The target was Immunity protein 30 domain-containing protein from Psychrobacter.

Target sequence: MTHIADKLDKASSLIEISEFSSAFNLLNEIIIDAEANKEEVADAINLKGLIVAMYCPNITEYDEDETGLKYFIKAFDYNPYELGVLFNILSSFDDLDMRQAYTRNNKHMFIRAYEILKNELFDSLDDEMKEQLVNQTNQYHEFKKQLSAKPS

Starting minibinder sequence: RKRIFFFWTWLKFKLKGKFTEEVEEEFEKFKEESEDLDDEEFFELMREFMEKVREILEEEERRR

Backbone model:
């Protein structure tokens, strides 16, 4: 087990016990570590997004304009086939999220995450994950319609 | 709050095949109990739930 894998395990343990500021700082160390590969960096960024998305109050480096979605999109850039990241993107577009301009400007990321899960990764999903994806079908079609009708 | 969906996603992939029926039962109790909690109350209950999960997994490991 590498020191990056050890740090990822430790960050997860800190999340379990609600030590979010410590977890956030440890994840930052992973992201800048020269030995971290793209998958490990994506995992670290995704966990930062998880902490932000749950509105954790103990993070000293939390920007008031940052959203979980920003982190999930960054994680996607490093590893677009990480199931947790893809589902976190899908979960970032409820009615309250859509009040934010950043979220409304990134509907294409919802579409991309849905299509990867449906068209490329569907056979790797268990029944519960498939149900979660199917529940997003109406929103997927609505976003596709909206972006197709939008004058550029 | 949608916090529960982000937590479920993380837990599902953290536990992988260890997300058993017994863990799922405890998660459904947590989900129901956490529905109207503020942030502090939610995270306190989350810690209690994770402790229960740890106990379940330790007991299953002893059975192996």
């Amino acid at each position: 087990m590498t020191h990056i894998a050890d740090k990822l395990d430790k960050a997860s343990s800190l999340i379990e016990i609600s030590e979010f500021s410590s977890a956030f700082n440890l994840l930052n160390e992973i992201i800048i570590d020269a030995e971290a590969n793209k998958e490990e960096v994506a995992d670290a960024i995704n966990l930062k997004g998880l902490i932000v998305a749950m509105y954790c109050p103990n993070i000293t480096e939390y920007d008031e304009d940052e959203t979980g979605l920003k982190y999930f999109i960054k994680a996607f850039d490093y590893n677009p086939y990480e199931l947790g990241v893809l589902f976190n993107i899908l979960s970032s577009f409820d009615d309250l999220d859509m009040r934010q301009a950043y979220t409304r400007n990134n509907k294409h990321m919802f579409i991309r995450a849905y299509e990867i899960l449906k068209n490329e990764l569907f056979d790797s999903l268990d029944d519960e994950m498939k149900e979660q994806l199917v529940n997003q079908t109406n929103q997927y079609h609505e976003f596709k319609k909206q972006l197709s009708a939008k004058p550029s | 709050r949608k916090r529960i969906f982000f937590f479920w996603t993380w837990l599902k992939f953290k536990l992988k095949g260890k997300f058993t029926e017994e863990v799922e039962e405890e998660f459904e109790k947590f989900k129901e109990e956490s529905e109207d909690l503020d942030d502090e109350e939610f995270f306190e209950l989350m810690r209690e739930f994770m402790e229960k999960v740890r106990e379940i997994l330790e007991e299953e490991e002893r059975r192996r």

All structures and binding effects described here were predicted by computation, and none was measured.

## Round 1: positions 3 and 7

Introduced together into the starting binder, arginine 3 to alanine and phenylalanine 7 to glutamate produced a large predicted loss in binding. Arg3 had rested against target Met54, and Phe7 had grazed target Leu50 and Met54. The variant could not be placed reliably on the target. Removing bulk and adding charge beside this nonpolar patch may have been costly, but the two effects could not be separated.

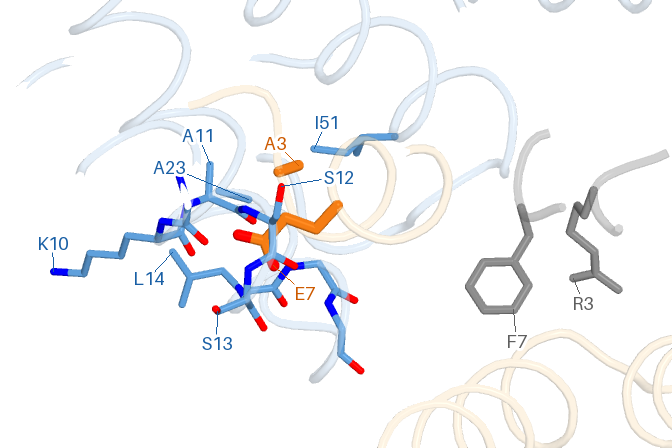
Arginine 3 to alanine and phenylalanine 7 to glutamate, overlaid on the earlier pose near target Ser12, Ile15 and Glu16, with old side chains gray, new ones orange and target residues blue. Here and below, any dashes link polar atoms that lie close in one sampled model; the text goes by what most predictions agree on, which may be fewer bonds.

## Round 2: position 14

The lysine 14 to arginine variant showed improved predicted binding and became the current lead. Lys14 had formed a salt bridge with target Glu16. Arg14 kept it and also paired with target Asp9, packed against Ser12 and hydrogen-bonded to Ser13. Its broad guanidinium group probably suited this acidic, polar stretch of helix by engaging several partners at once. Elsewhere, binder Phe43 reached target Pro57, while binder Trp8 lost a hydrogen bond to target Glu128.

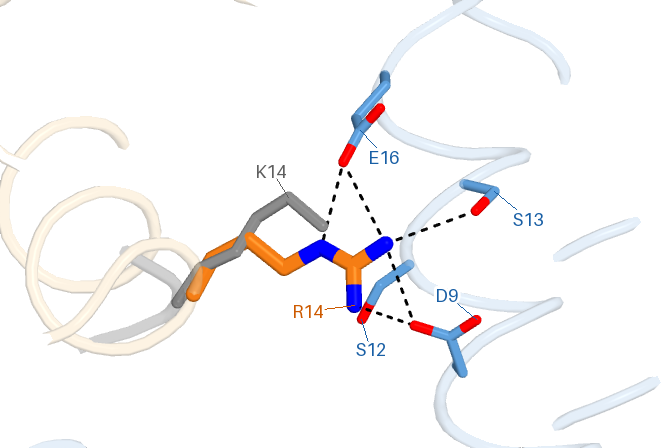
Lysine 14 to arginine, with target Asp9, Ser12, Ser13 and Glu16.

## Round 3: position 12

The predicted consequence of mutating lysine 12 to methionine was weaker binding, and the current lead was retained. Lys12 had formed salt bridges with target Asp126 and Glu128, whereas Met12 only packed against Glu128 and Met129. A neutral chain of similar length apparently could not replace the charge pairing.

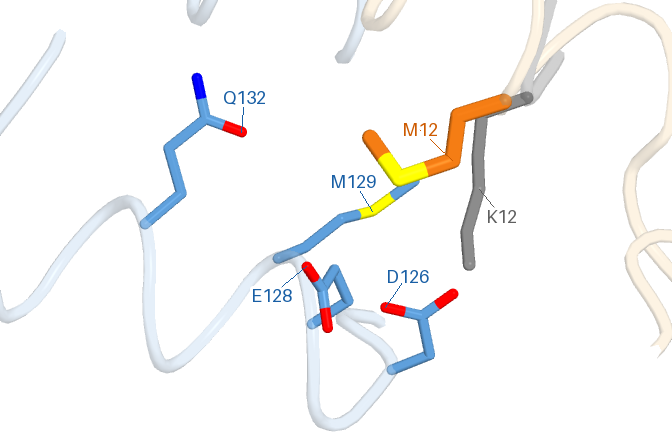
Lysine 12 to methionine, with target Asp126, Glu128 and Met129.

## Round 4: position 6

With phenylalanine 6 to threonine, predicted binding weakened sharply, and the mutation was dropped. In the binder's first helix, Phe6 had sat among target Ala53, Phe72, Asn88 and Ser91. Thr6 instead touched target Leu50 and hydrogen-bonded to Ser91. Binder Phe5 gained contacts nearby, but binder Phe43 and Met46 lost some of theirs. The small polar side chain probably left the ring's space unfilled and changed how the binder sat.

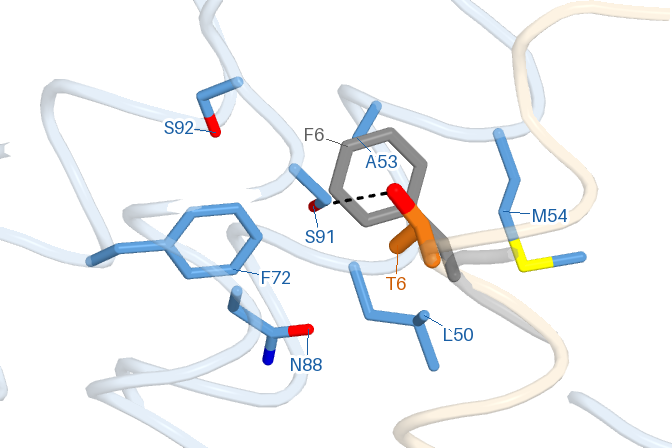
Phenylalanine 6 to threonine, with target Leu50, Ala53, Phe72, Asn88 and Ser91.

## Round 5: position 47

Introduced into the current lead, arginine 47 to methionine produced a large loss in computed binding and was not kept. Arg47, in the binder's third helix, had packed against target Ile17. The variant had no dependable bound position, and that modest contact did not explain so large an effect.

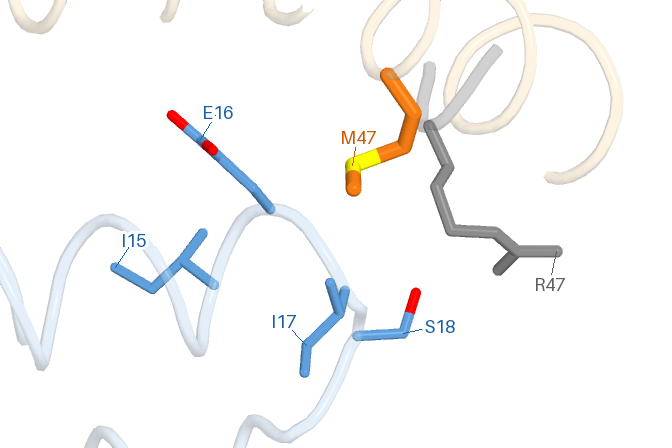
Arginine 47 to methionine, with target Glu16, Ile17 and Ser18.

## Round 6: position 43

The phenylalanine 43 to tyrosine variant showed reduced predicted binding and was set aside. Phe43, also in the third helix, had contacted target Phe20, Met54, Tyr55, Cys56 and Pro57. Tyr43 made a backbone hydrogen bond with target Ser18 but kept only Phe20 and Tyr55 as packing partners. The added hydroxyl may have prevented the ring from settling fully into this largely nonpolar site.

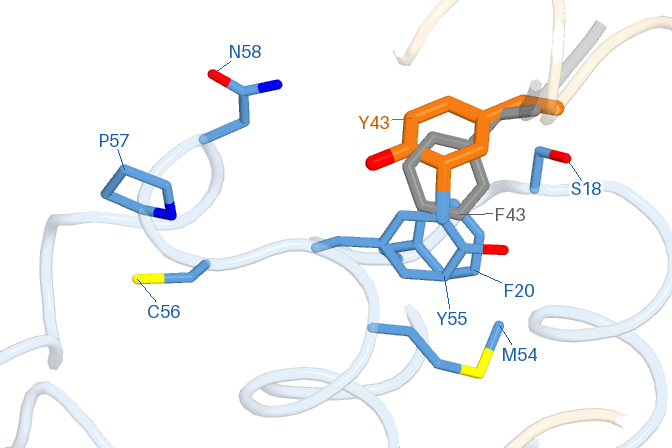
Phenylalanine 43 to tyrosine, with target Ser18, Phe20 and Met54 through Pro57.

## Round 7: position 1

Mutating arginine 1 to lysine made essentially no difference to predicted complex formation, so the current lead stood. Arg1, at the binder's amino terminus, had lain against target Tyr55, while Lys1 made no persistent contact. That terminal interaction appeared to contribute little.

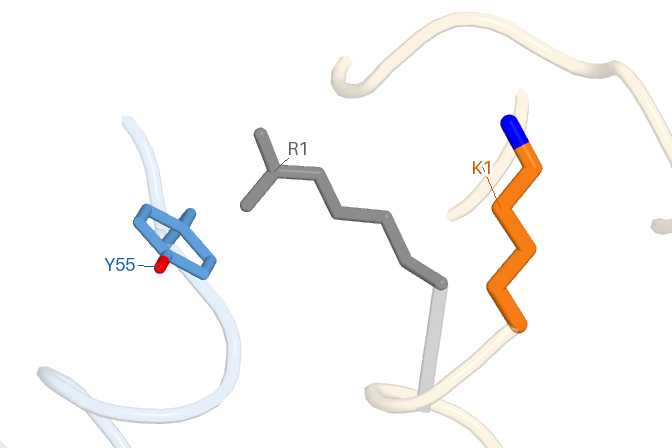
Arginine 1 to lysine, with target Tyr55.

## Round 8: position 14

With arginine 14 to leucine, modelled binding fell steeply, and Arg14 was retained. Leu14 only brushed target Ser12 and Glu16, giving up the salt bridges to Asp9 and Glu16 and the hydrogen bond to Ser13. A shorter, nonpolar side chain presumably had little to offer this acidic surface. A new hydrogen bond from binder Thr9 to target Asn88 did not compensate.

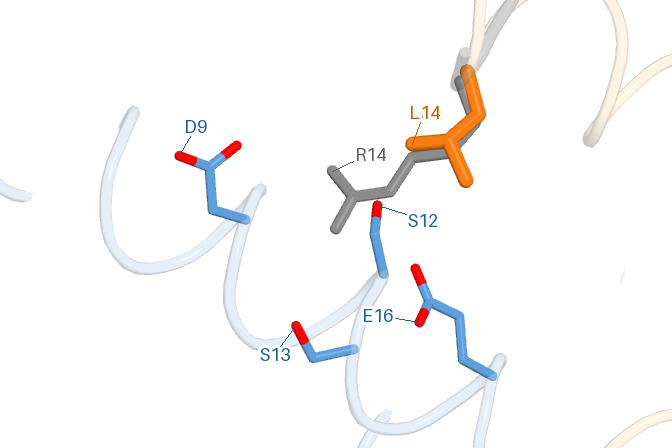
Arginine 14 to leucine, with target Asp9, Ser12, Ser13 and Glu16.

## Round 9: positions 1 and 43

Introduced into the current lead, arginine 1 to leucine and phenylalanine 43 to valine produced a predicted loss in binding, and neither was kept. Leu1 lost the contact with target Tyr55. Val43 held on to target Phe20 but no longer reached Met54 through Pro57. Because the Tyr55 contact had seemed dispensable in round 7, the smaller side chain at position 43 was the likelier cause, although it was not tested alone.

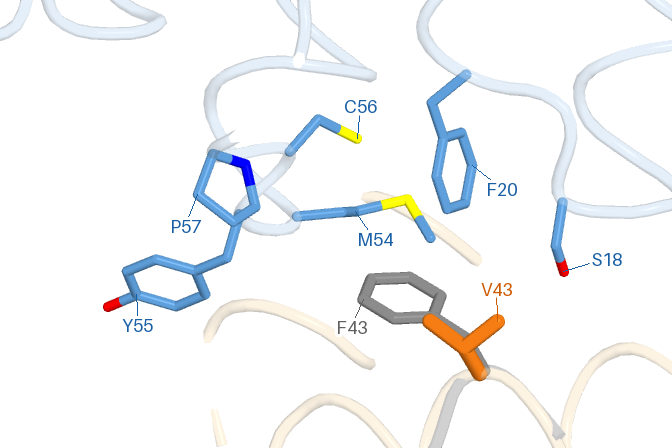
Phenylalanine 43 to valine, with target Phe20 and Met54 through Pro57.

## Round 10: positions 3 and 47

The variant combining arginine 3 to aspartate with arginine 47 to histidine showed greatly reduced predicted binding and was discarded. The arginines had contacted target Met54 and Ile17, respectively, and without them no credible complex emerged. Losing positive charge against an acidic target may have contributed. The result resembled round 5, where position 47 changed alone, so it revealed little about position 3.

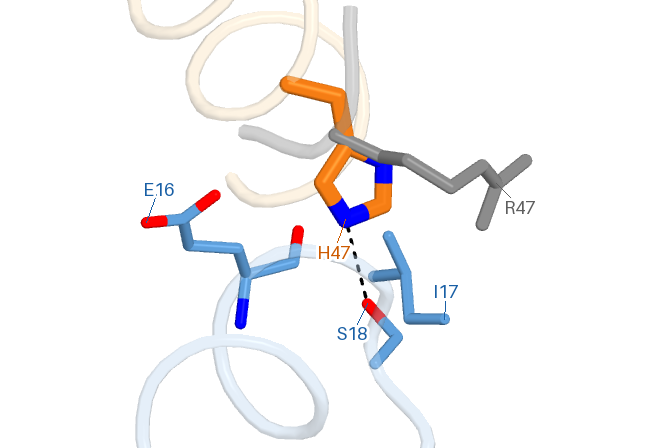
Arginine 47 to histidine, with target Glu16, Ile17 and Ser18.

## Round 11: positions 7 and 12

Phenylalanine 7 to tyrosine and lysine 12 to arginine together caused a large drop in predicted binding, leaving the current lead in place. Tyr7 packed against target Met54 as Phe7 had. Arg12 kept the salt bridge to target Glu128 and touched Met129 but lost Asp126, and binder Trp8 and Thr9 also lost contacts. Both substitutions at position 12 had now lost Asp126, suggesting that this pairing mattered, though a cost from Tyr7 could not be excluded.

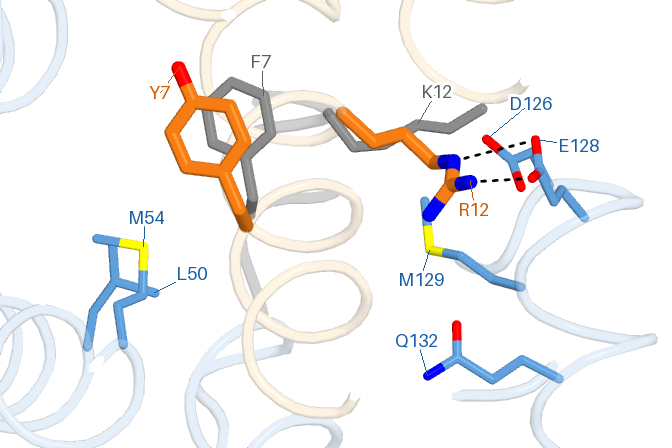
Phenylalanine 7 to tyrosine and lysine 12 to arginine, with target Met54, Asp126, Glu128 and Met129.

## Round 12: position 46

With methionine 46 to tyrosine, predicted binding improved, and the variant became the current lead. Met46 had packed against target Phe20. Tyr46 kept that contact, added Met54 and hydrogen-bonded to the backbone of target Ile15. The ring probably extended the nonpolar packing while placing its hydroxyl by a polar partner. Binder Arg3 also gained a hydrogen bond to the target Met54 backbone, and binder Arg47 shifted from target Ile17 to Ser18. The gain came despite the loss of salt bridges from binder Lys2 to target Asp97 and from binder Arg54 to target Glu16.

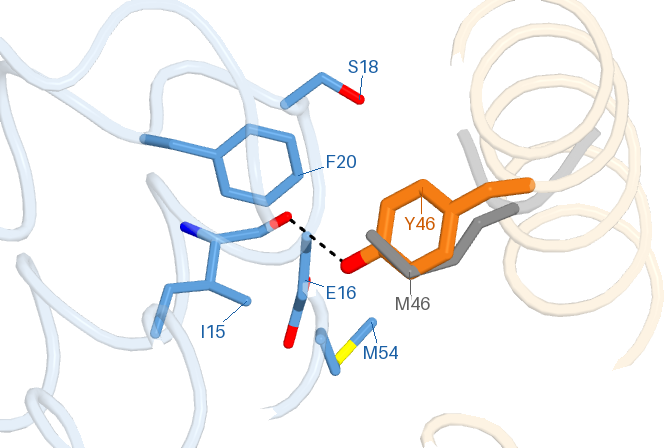
Methionine 46 to tyrosine, with target Ile15, Phe20 and Met54.

## Round 13: positions 8 and 19

Introduced into the current lead, tryptophan 8 to lysine and phenylalanine 19 to tryptophan produced a predicted gain in binding, and both were carried forward. Trp8 had packed against target Glu128 and Gln132, whereas Lys8 formed a salt bridge with Glu128. In a binder loop, Phe19 had only grazed Glu128, and Trp19 made no lasting target contact. Binder Lys2 also regained target Asp97 and hydrogen-bonded to the backbone of target Ser91. Better charge matching at position 8 was a plausible explanation, but neither mutation was tested alone.

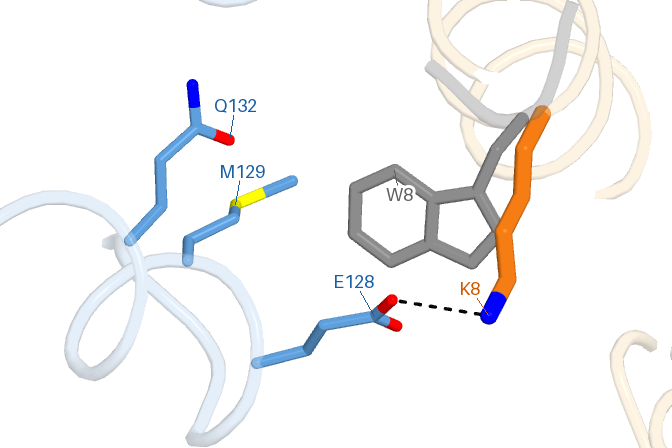
Tryptophan 8 to lysine, with target Glu128, Met129 and Gln132.

## Round 14: position 46

The tyrosine 46 to phenylalanine variant showed much weaker predicted binding, so Tyr46 stayed. Phe46 lost both the hydrogen bond to the target Ile15 backbone and the packing against Phe20 and Met54, contacting Glu16 instead. Since only the hydroxyl had been removed, that group probably held the ring in its favorable position.

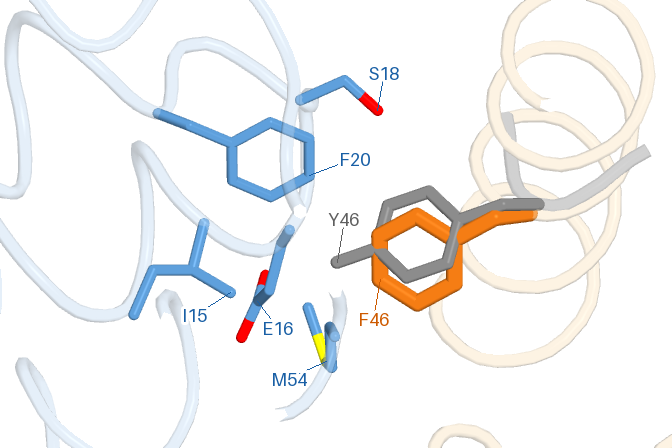
Tyrosine 46 to phenylalanine, with target Ile15, Glu16, Phe20 and Met54.

## Round 15: position 43

Phenylalanine 43 to tyrosine, now tested in the updated lead, again lowered predicted binding and was not adopted. This time Tyr43 packed against target Phe20, Cys56 and Pro57 and hydrogen-bonded to the Met54 backbone, but it lost packing with Met54 and Tyr55. As in round 6, a new hydrogen bond apparently did not repay less complete packing.

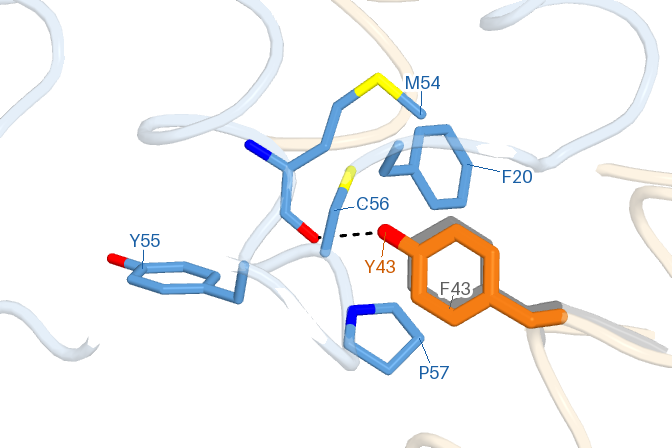
Phenylalanine 43 to tyrosine, with target Phe20 and Met54 through Pro57.

## Round 16: position 14

With arginine 14 to isoleucine, computed binding weakened greatly, and the current lead was retained. Ile14 made only a glancing contact with target Ser12, losing the polar interactions with Asp9, Ser13 and Glu16. Neighboring binder residues Trp10 and Phe13 also lost packing. Together with the leucine result, this pointed to a need for a long, positively charged side chain.

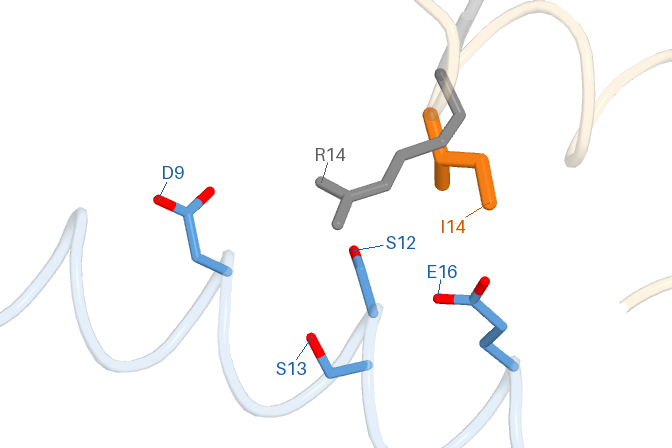
Arginine 14 to isoleucine, with target Asp9, Ser12, Ser13 and Glu16.

## Final design and target preferences

The best design came from round 13 and carried tryptophan 8 to lysine, lysine 14 to arginine, phenylalanine 19 to tryptophan and methionine 46 to tyrosine. Its interface was modelled with confidence, and its predicted binding was far better than that of the starting binder.

Final sequence: RKRIFFFKTWLKFRLKGKWTEEVEEEFEKFKEESEDLDDEEFFELYREFMEKVREILEEEERRR

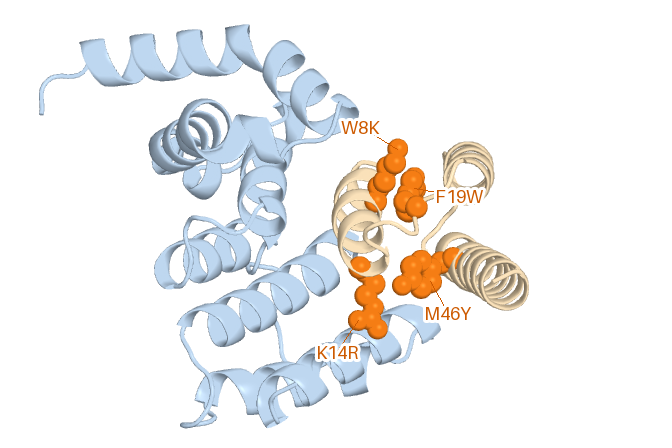
The whole final complex, with the target pale blue, the binder pale orange and side chains that differ from the start as orange spheres.

The predictions favored an aromatic core on the binder's first and third helices. They preferred phenylalanine at position 6, beside target Ala53 and Phe72, and at position 43, against target Phe20 and Met54 through Pro57. Position 46 did best with tyrosine, whose hydroxyl could reach the target Ile15 backbone. Binder Trp10 and Phe13 also packed against the target but were never varied.

Around this core, the predictions favored specific basic residues: arginine at 14 for target Asp9 and Glu16, and lysine at 12 for target Asp126 and Glu128. Lysine at 8, also facing Glu128, was supported only as part of a double mutation. Keeping binder Arg47 was favored for reasons the contacts left unclear. Binder Arg3 and Phe7 were changed only in pairs, always unfavorably, while position 1 tolerated lysine.

The predictions argued against nonpolar side chains at binder positions 12 and 14, a small polar residue at 6, adding a hydroxyl to the ring at 43 and removing it from the ring at 46.